A minibinder for the TFIIS N-terminal domain of IWS1

The target, the TFIIS N-terminal domain of Cryptococcus neoformans transcription factor IWS1: EAVKRWLEPLPDKSLPSVGIQKAIFEVLPKMDLDTTTLKECRLGPIVLFYTKTKRVTPAINRQADALVQAWSRPIIKR

The starting binder, 72 residues long: SNSIAGLVPTSPTDPMLASIHSVILHYMKRNPDDEEVKRLIIKLLRLIIEDENVSESFRRVAREQLAMVLSQ

Co-folded model of the target and the binder:
């Protein structure tokens, strides 16, 4: 009966399963996403949340942090 | 204790999944031949489809994306 509000995050409720989290952080680094795509899909703030939240395992925190670091590296773009 | 229904949305997974579904669309349009990423996308989408904590709307989108990816 609870109303599902999928547009706005709730603290400490219904995070995706650890399996989904792991799969997300396995595929994202392999997509070679550029900053334009990251902005259009609004991934930056969400991945930053996963670097800091206590609601996930330390392994997920580290994977998210590695991803933010990879996305922040200077890249010679054409 | 008594954080109540009128103020509390029930599915905080949706912002992450909305972004993931968007990224999948952008990536697959540009990179239809990337078999490694495609396989990982299929794995992810199946996990989403089977997860009872994911909203019905996102499971439906995941099914649609999976069908699309598999038809490629």
């Amino acid at each position: 009966e609870a109303v599902k509000r999928w547009l706005e995050p709730l603290p400490d409720k219904s995070l995706p399963s650890v399996g989904i989290q792991k799969a997300i952080f396995e595929v994202l680094p392999k997509m070679d996403l550029d900053t334009t795509t990251l902005k259009e899909c609004r991934l930056g703030p969400i991945v930053l949340f996963y670097t800091k939240t206590k609601r996930v395992t330390p392994a997920i925190n580290r994977q998210a942090d590695a991803l933010v670091q990879a996305w922040s590296r200077p890249i010679i773009k054409r | 204790s008594n954080s109540i229904a009128g103020l509390v949305p029930t599915s905080p997974t949706d912002p992450m999944l909305a972004s993931i579904h968007s990224v999948i669309l952008h990536y697959m349009k540009r990179n239809p031949d990337d078999e490694e990423v495609k396989r990982l996308i299929i794995k992810l989408l199946r996990l989403i489809i089977e997860d009872e904590n994911v909203s019905e709307s996102f499971r439906r989108v995941a099914r649609e994306q999976l069908a699309m990816v598999l038809s490629q």

The site is largely helical. Target residues Ile20, Ile24, Val27, Leu28, Met31, Leu43, Ile46 and Tyr50 form a nonpolar surface, bordered by the target's charged Glu26, Lys30, Asp34 and Glu40 and its Lys13 to Ser17 loop. The binder meets it mainly with helices 2 and 3.

All structures and binding effects here are computed, not measured. Each step mutates the template, the best design so far. Residues belong to the binder unless assigned to the target.

1. Thr10Asp, Arg30Lys and Arg60Glu alter a loop, helix 2 and helix 4, at positions without lasting target contact. Predicted binding after these mutations is about the same, and the template stands. Asp10 only grazes target Lys13 and the other two remain free, which probably explains the indifference.

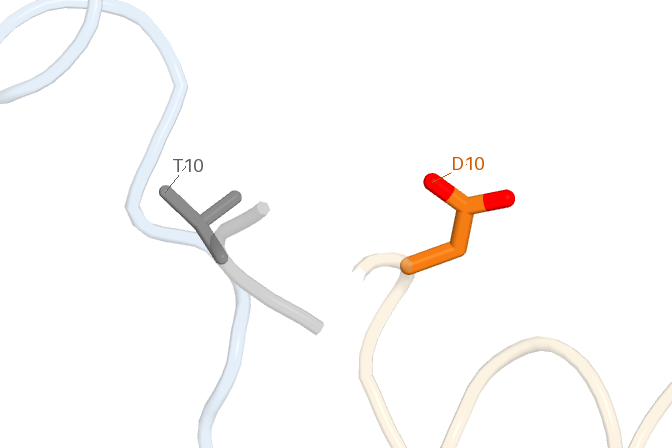
Thr10Asp, with the old binder overlaid on the new pose, the old side chain gray and the new orange; target residues, blue in other close-ups, are too distant to appear. These views use one predicted model apiece and draw its polar contacts as dashes; the text follows the consensus of the predictions, so the two can differ.

2. Val8Ile changes a free loop residue, Ser19Ala removes a helix 2 hydrogen bond to the backbone of target Cys41, and Phe58Ile removes a helix 4 ring lying against target Trp6. The computed verdict is inconsequential, and nothing is kept. Ala19 retains contact with target Leu43. Ile58 leaves target Trp6 while Ile8 reaches it, so losses and gains may cancel.

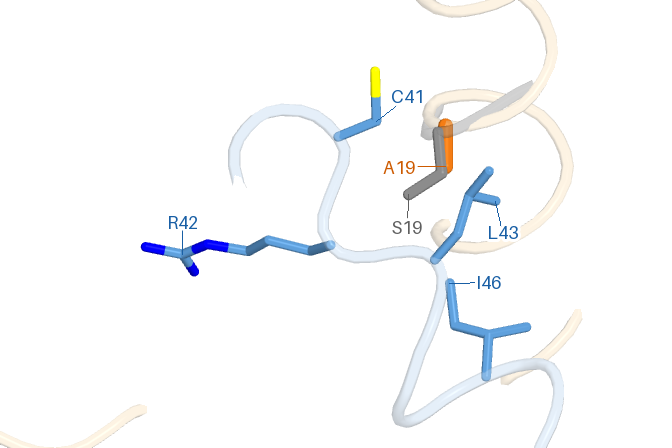
Ser19Ala beside target Cys41, Arg42, Leu43 and Ile46.

3. Thr13Ala, Ser22Val and Tyr27Phe lie in helix 2, where the old residues meet the target's Ser14 to Pro16 stretch, Cys41 and Met31, respectively. Predicted binding moves in neither direction, leaving the template unchanged. The pose shifts, but the main contacts survive. Ala13 keeps a hydrogen bond to target Ser14 that joins backbone to backbone and needs no hydroxyl.

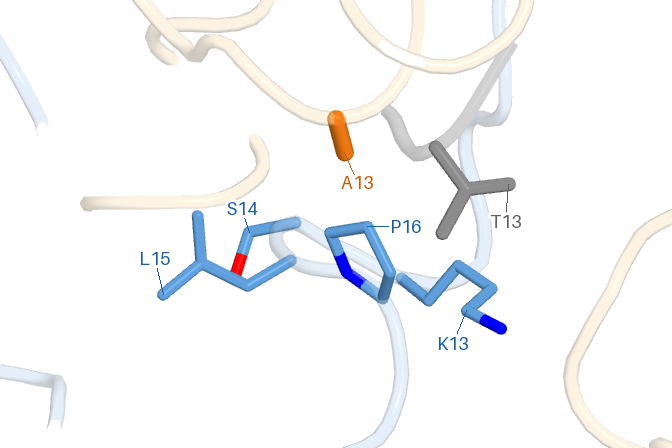
Thr13Ala beside target Lys13, Ser14, Leu15 and Pro16.

4. Thr13Ser, Ser19Ala and Tyr27Phe revisit residues touching the target's Ser14 loop, Cys41 and Met31. As a result, predicted affinity is gained, and this variant becomes the template. Ser13 has no persistent partner in this model, Ala19 makes only glancing contact, and Phe27 stays on target Met31. Elsewhere, Pro15 meets target Ile46 and Arg30 forms a salt bridge with target Asp34. The helix may sit better overall, but no single mutation can be credited.

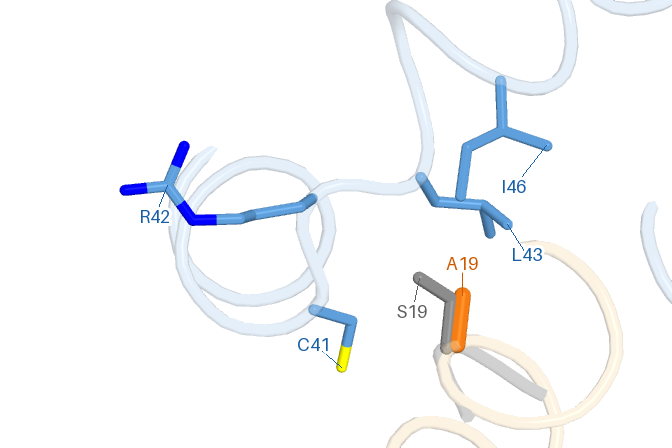
Ser19Ala with target Cys41, Arg42, Leu43 and Ile46.

5. Pro15Val and His26Arg replace helix 2 residues, the first touching target Ile46 and the second target Thr37 and Cys41; Asp33Lys reverses a free loop charge. Modelled binding afterward is slightly stronger, and all three are carried forward. Val15 keeps the same partner, Lys33 finds none, and Arg26 forms a salt bridge with target Glu40. That charge pair is a plausible cause, though it is not tested alone.

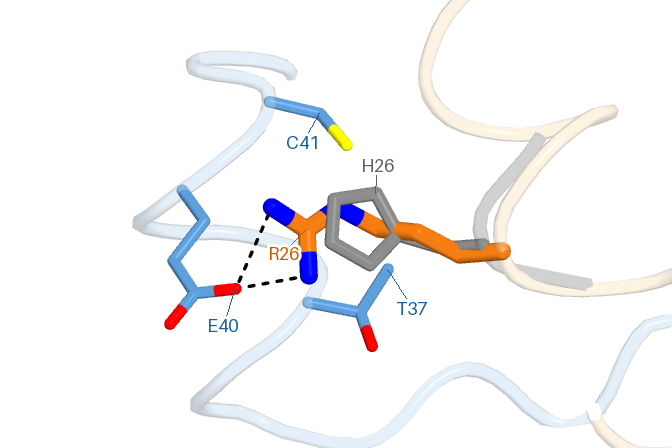
His26Arg beside target Thr37, Glu40 and Cys41.

6. Gly6Lys in helix 1 and His21Phe in helix 2 change residues that do not engage the target. The variant is predicted to be slightly beneficial and becomes the template. Neither new side chain engages the target, so the contacts do not explain the gain.

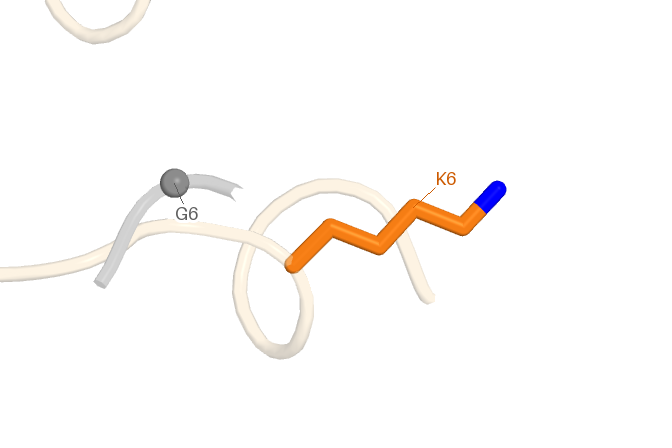
Gly6Lys, with the old binder overlaid on the new pose and no target residue near enough to draw.

7. Ser11Thr and Pro12Val, at the entry to helix 2, replace neighbours of target Ser14, while Phe27Val removes the ring on target Met31. The predicted effect is neither upward nor downward, and the template stays. Val12 reaches target Leu7, Leu10, Leu15 and Phe49 and makes backbone hydrogen bonds, while Val27 still meets target Met31. Contacts lost by Met16 and Val37 may offset the additions.

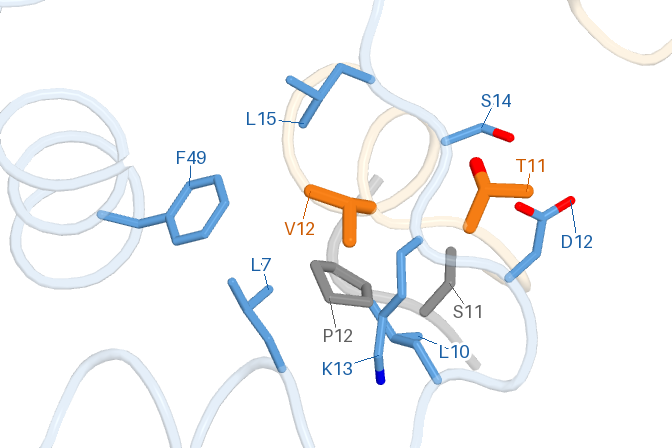
Pro12Val and Ser11Thr among target Leu7, Leu10, Asp12, Ser14, Leu15 and Phe49.

8. Ile41Leu reshapes a helix 3 contact with target Met31, and Ala67Glu charges a free position in helix 4. Affinity is expected to be neither gained nor lost, and neither is retained. Leu41 turns to target Val27 and Glu67 stays clear, suggesting an even exchange of nonpolar contacts.

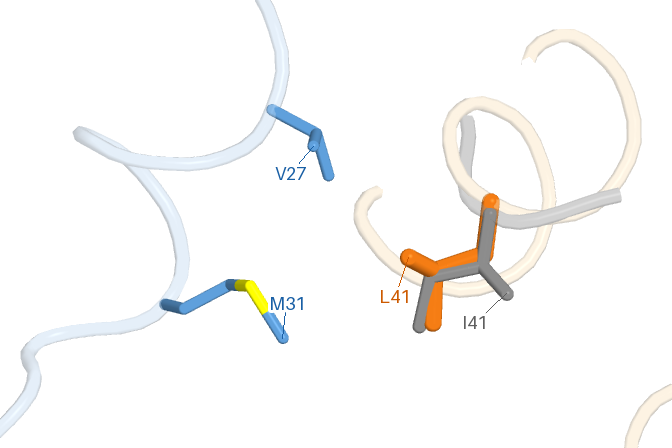
Ile41Leu beside target Val27 and Met31.

9. Glu36Gly, Leu40Phe and Leu47Val run along helix 3. Glu36 pairs with target Lys30, Leu40 rests on target Glu26, Val27 and Lys30, and Leu47 brushes the surface around target Ile20. Computed binding after the mutations is about the same, so the template holds. The salt bridge disappears, Phe40 keeps leucine's partners, and Val47 settles against target Ile20. Either the bridge contributes little or packing compensates.

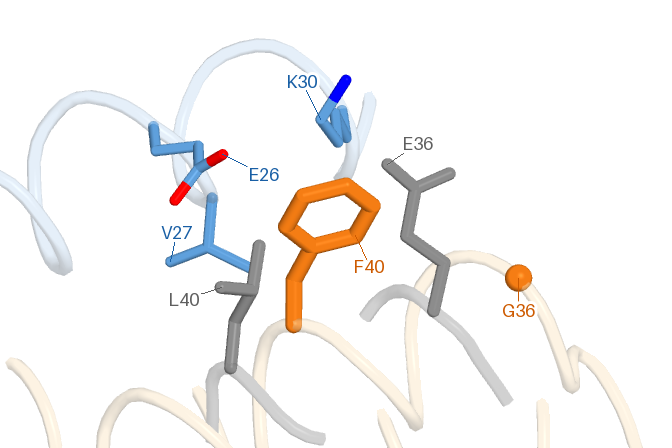
Leu40Phe and Glu36Gly opposite target Glu26, Val27 and Lys30.

10. Leu25Pro in helix 2 and Leu70Lys in helix 4 replace leucines outside the interface. The prediction rates the pair inconsequential, and it is set aside. Neither new residue contacts the target. Proline usually strains a helix, so this tolerance deserves caution.

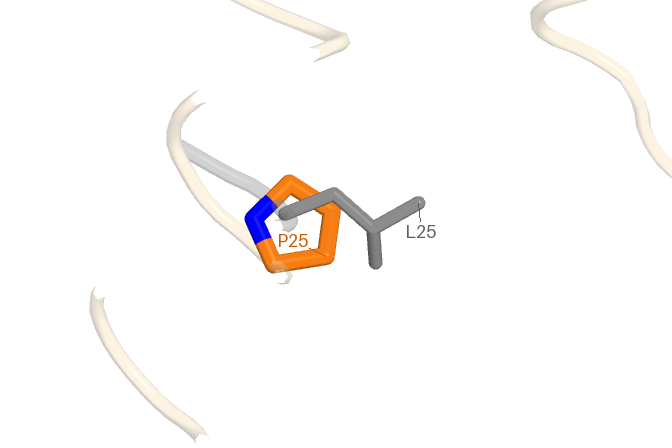
Leu25Pro, with no target residue near enough to draw.

11. Ser13Thr and Phe27Tyr restore starting residues, alongside Ser22Arg. In the current template, Ser13 bonds through its backbone to target Ser14, Ser22 touches target Cys41, and Phe27 touches target Met31. Predicted binding shows no clear direction, and the template remains. Thr13 and Arg22 add hydrogen bonds to the target backbone, but Arg22 approaches target Arg42 and Arg30 loses its salt bridge. Poorer electrostatics may cancel the new bonds.

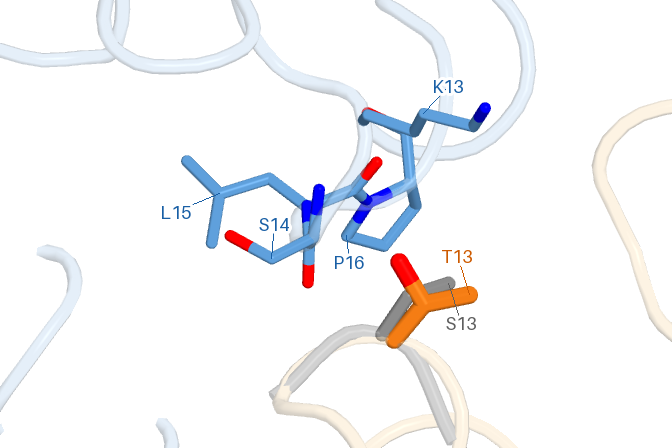
Ser13Thr beside target Lys13, Ser14, Leu15 and Pro16.

12. Ser22Phe enlarges a neighbour of target Cys41, while Arg30Lys and Lys43Asn replace the salt-bridge partners of target Asp34 and Glu26. Modelled affinity is neither gained nor lost, and none is adopted. Phe22 covers target Glu40 and Cys41, Lys30 preserves its bridge, and Asn43 merely skims target Ala23. The charge pair lost from helix 3 appears dispensable in this combination.

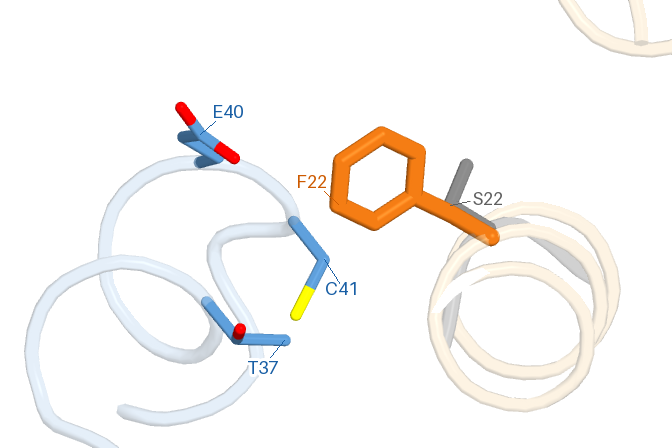
Ser22Phe beside target Thr37, Glu40 and Cys41.

13. Ser11Thr changes a contact with target Ser14, Arg26Ile removes the bridge to target Glu40, and Leu40Tyr enlarges the residue over target Val27. Binding afterward is predicted to be about the same, and the template is unaltered. Thr11 and Tyr40 keep their predecessors' partners. Ile26 lies against target Thr37 and Glu40, so packing may substitute for charge pairing.

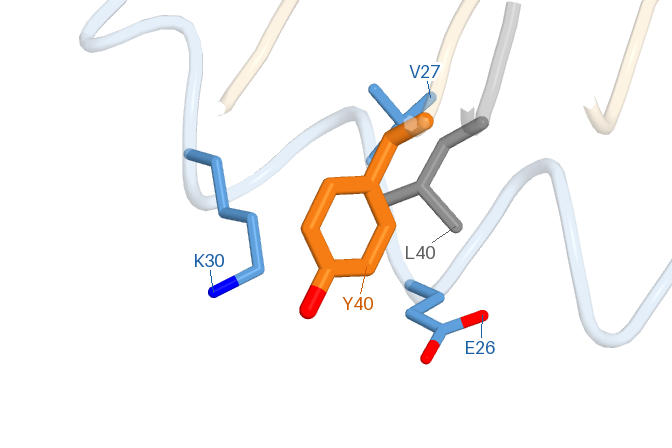
Leu40Tyr opposite target Glu26, Val27 and Lys30.

14. Pro12Trp and Phe27Glu replace residues touching target Ser14 and Met31, respectively. The computed verdict is neutral, and neither is kept. Trp12 spreads over target Val3, Leu7, Lys13, Leu15 and Phe49, Glu27 stays beside target Met31, and Glu36 loses its salt bridge. A charge next to methionine may offset the wider contact, or that contact may be worth little.

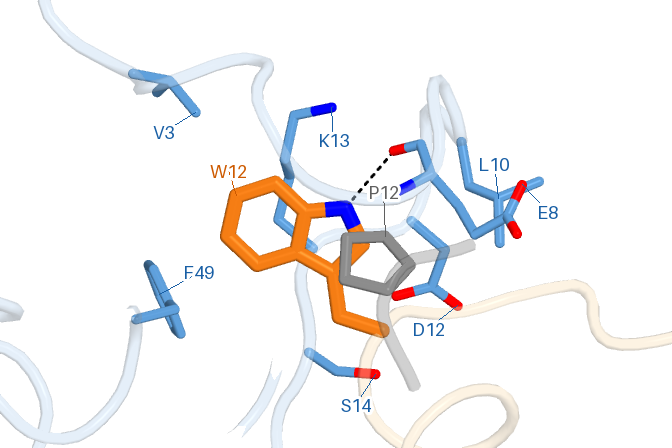
Pro12Trp among target Val3, Glu8, Asp12, Lys13 and Phe49.

15. Ser11Glu and Ser13Leu alter contacts with the target's Ser14 loop, and Met16Tyr replaces a helix 2 side chain nestled among target Pro16, Ile24, Ile46 and Tyr50. Predicted binding moves sharply downward, and the variant is discarded. Glu11 has no stable partner, Leu13 lacks the backbone hydrogen bond, and Tyr16 meets only target Leu10 and Ile46. Val15, Ile20 and Ser22 also lose contacts. A rigid, hydroxyl-bearing ring may fit poorly where flexible methionine sits, although the other mutations could share responsibility.

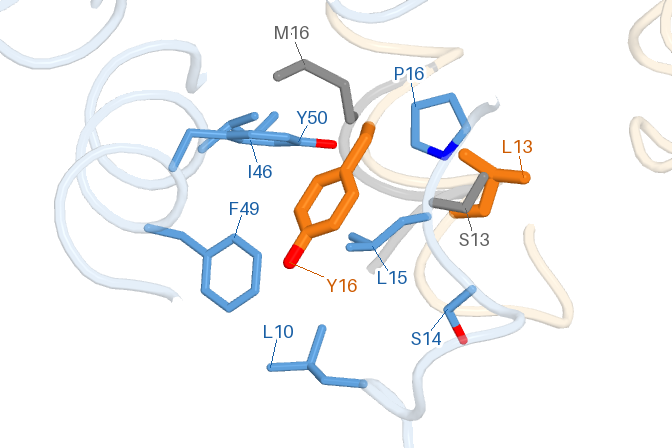
Met16Tyr and Ser13Leu among target Leu10, Ser14, Leu15, Pro16, Ile46 and Tyr50.

The best design is the template from step 6, carrying Gly6Lys, Thr13Ser, Pro15Val, Ser19Ala, His21Phe, His26Arg, Tyr27Phe and Asp33Lys. It is predicted to bind far better than the start, with a confidently modelled interface.

Its sequence: SNSIAKLVPTSPSDVMLAAIFSVILRFMKRNPKDEEVKRLIIKLLRLIIEDENVSESFRRVAREQLAMVLSQ

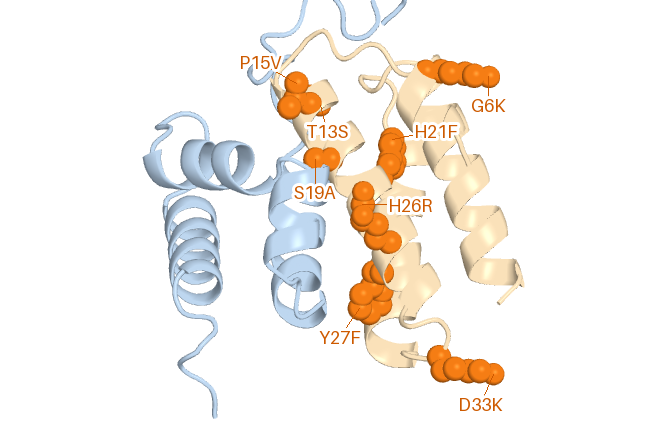
The final complex, with the target pale blue, the binder pale orange and side chains that differ from the start as orange spheres.

The predictions favor a nonpolar face spanning two binder helices: Met16, Ile20 and Val23 in helix 2, and Val37, Leu40, Ile41, Leu44 and Ile48 in helix 3. Most of these are supported by modelled contacts alone, having never been mutated. Position 40 accepts aromatic rings, position 41 accepts leucine, and position 27 tolerates varied side chains beside target Met31.

Around this face, the favored design has a small residue at 13 with its backbone bonded to target Ser14, valine at 15, alanine at 19, and positive side chains at 26 and 30 facing target Glu40 and Asp34. Individual salt bridges appear replaceable, and variants with added bulk at 12 or 22 bring no predicted gain. The change to avoid is tyrosine at 16 combined with larger residues at 11 and 13, which disturbs both the nonpolar packing and the hold on the target loop.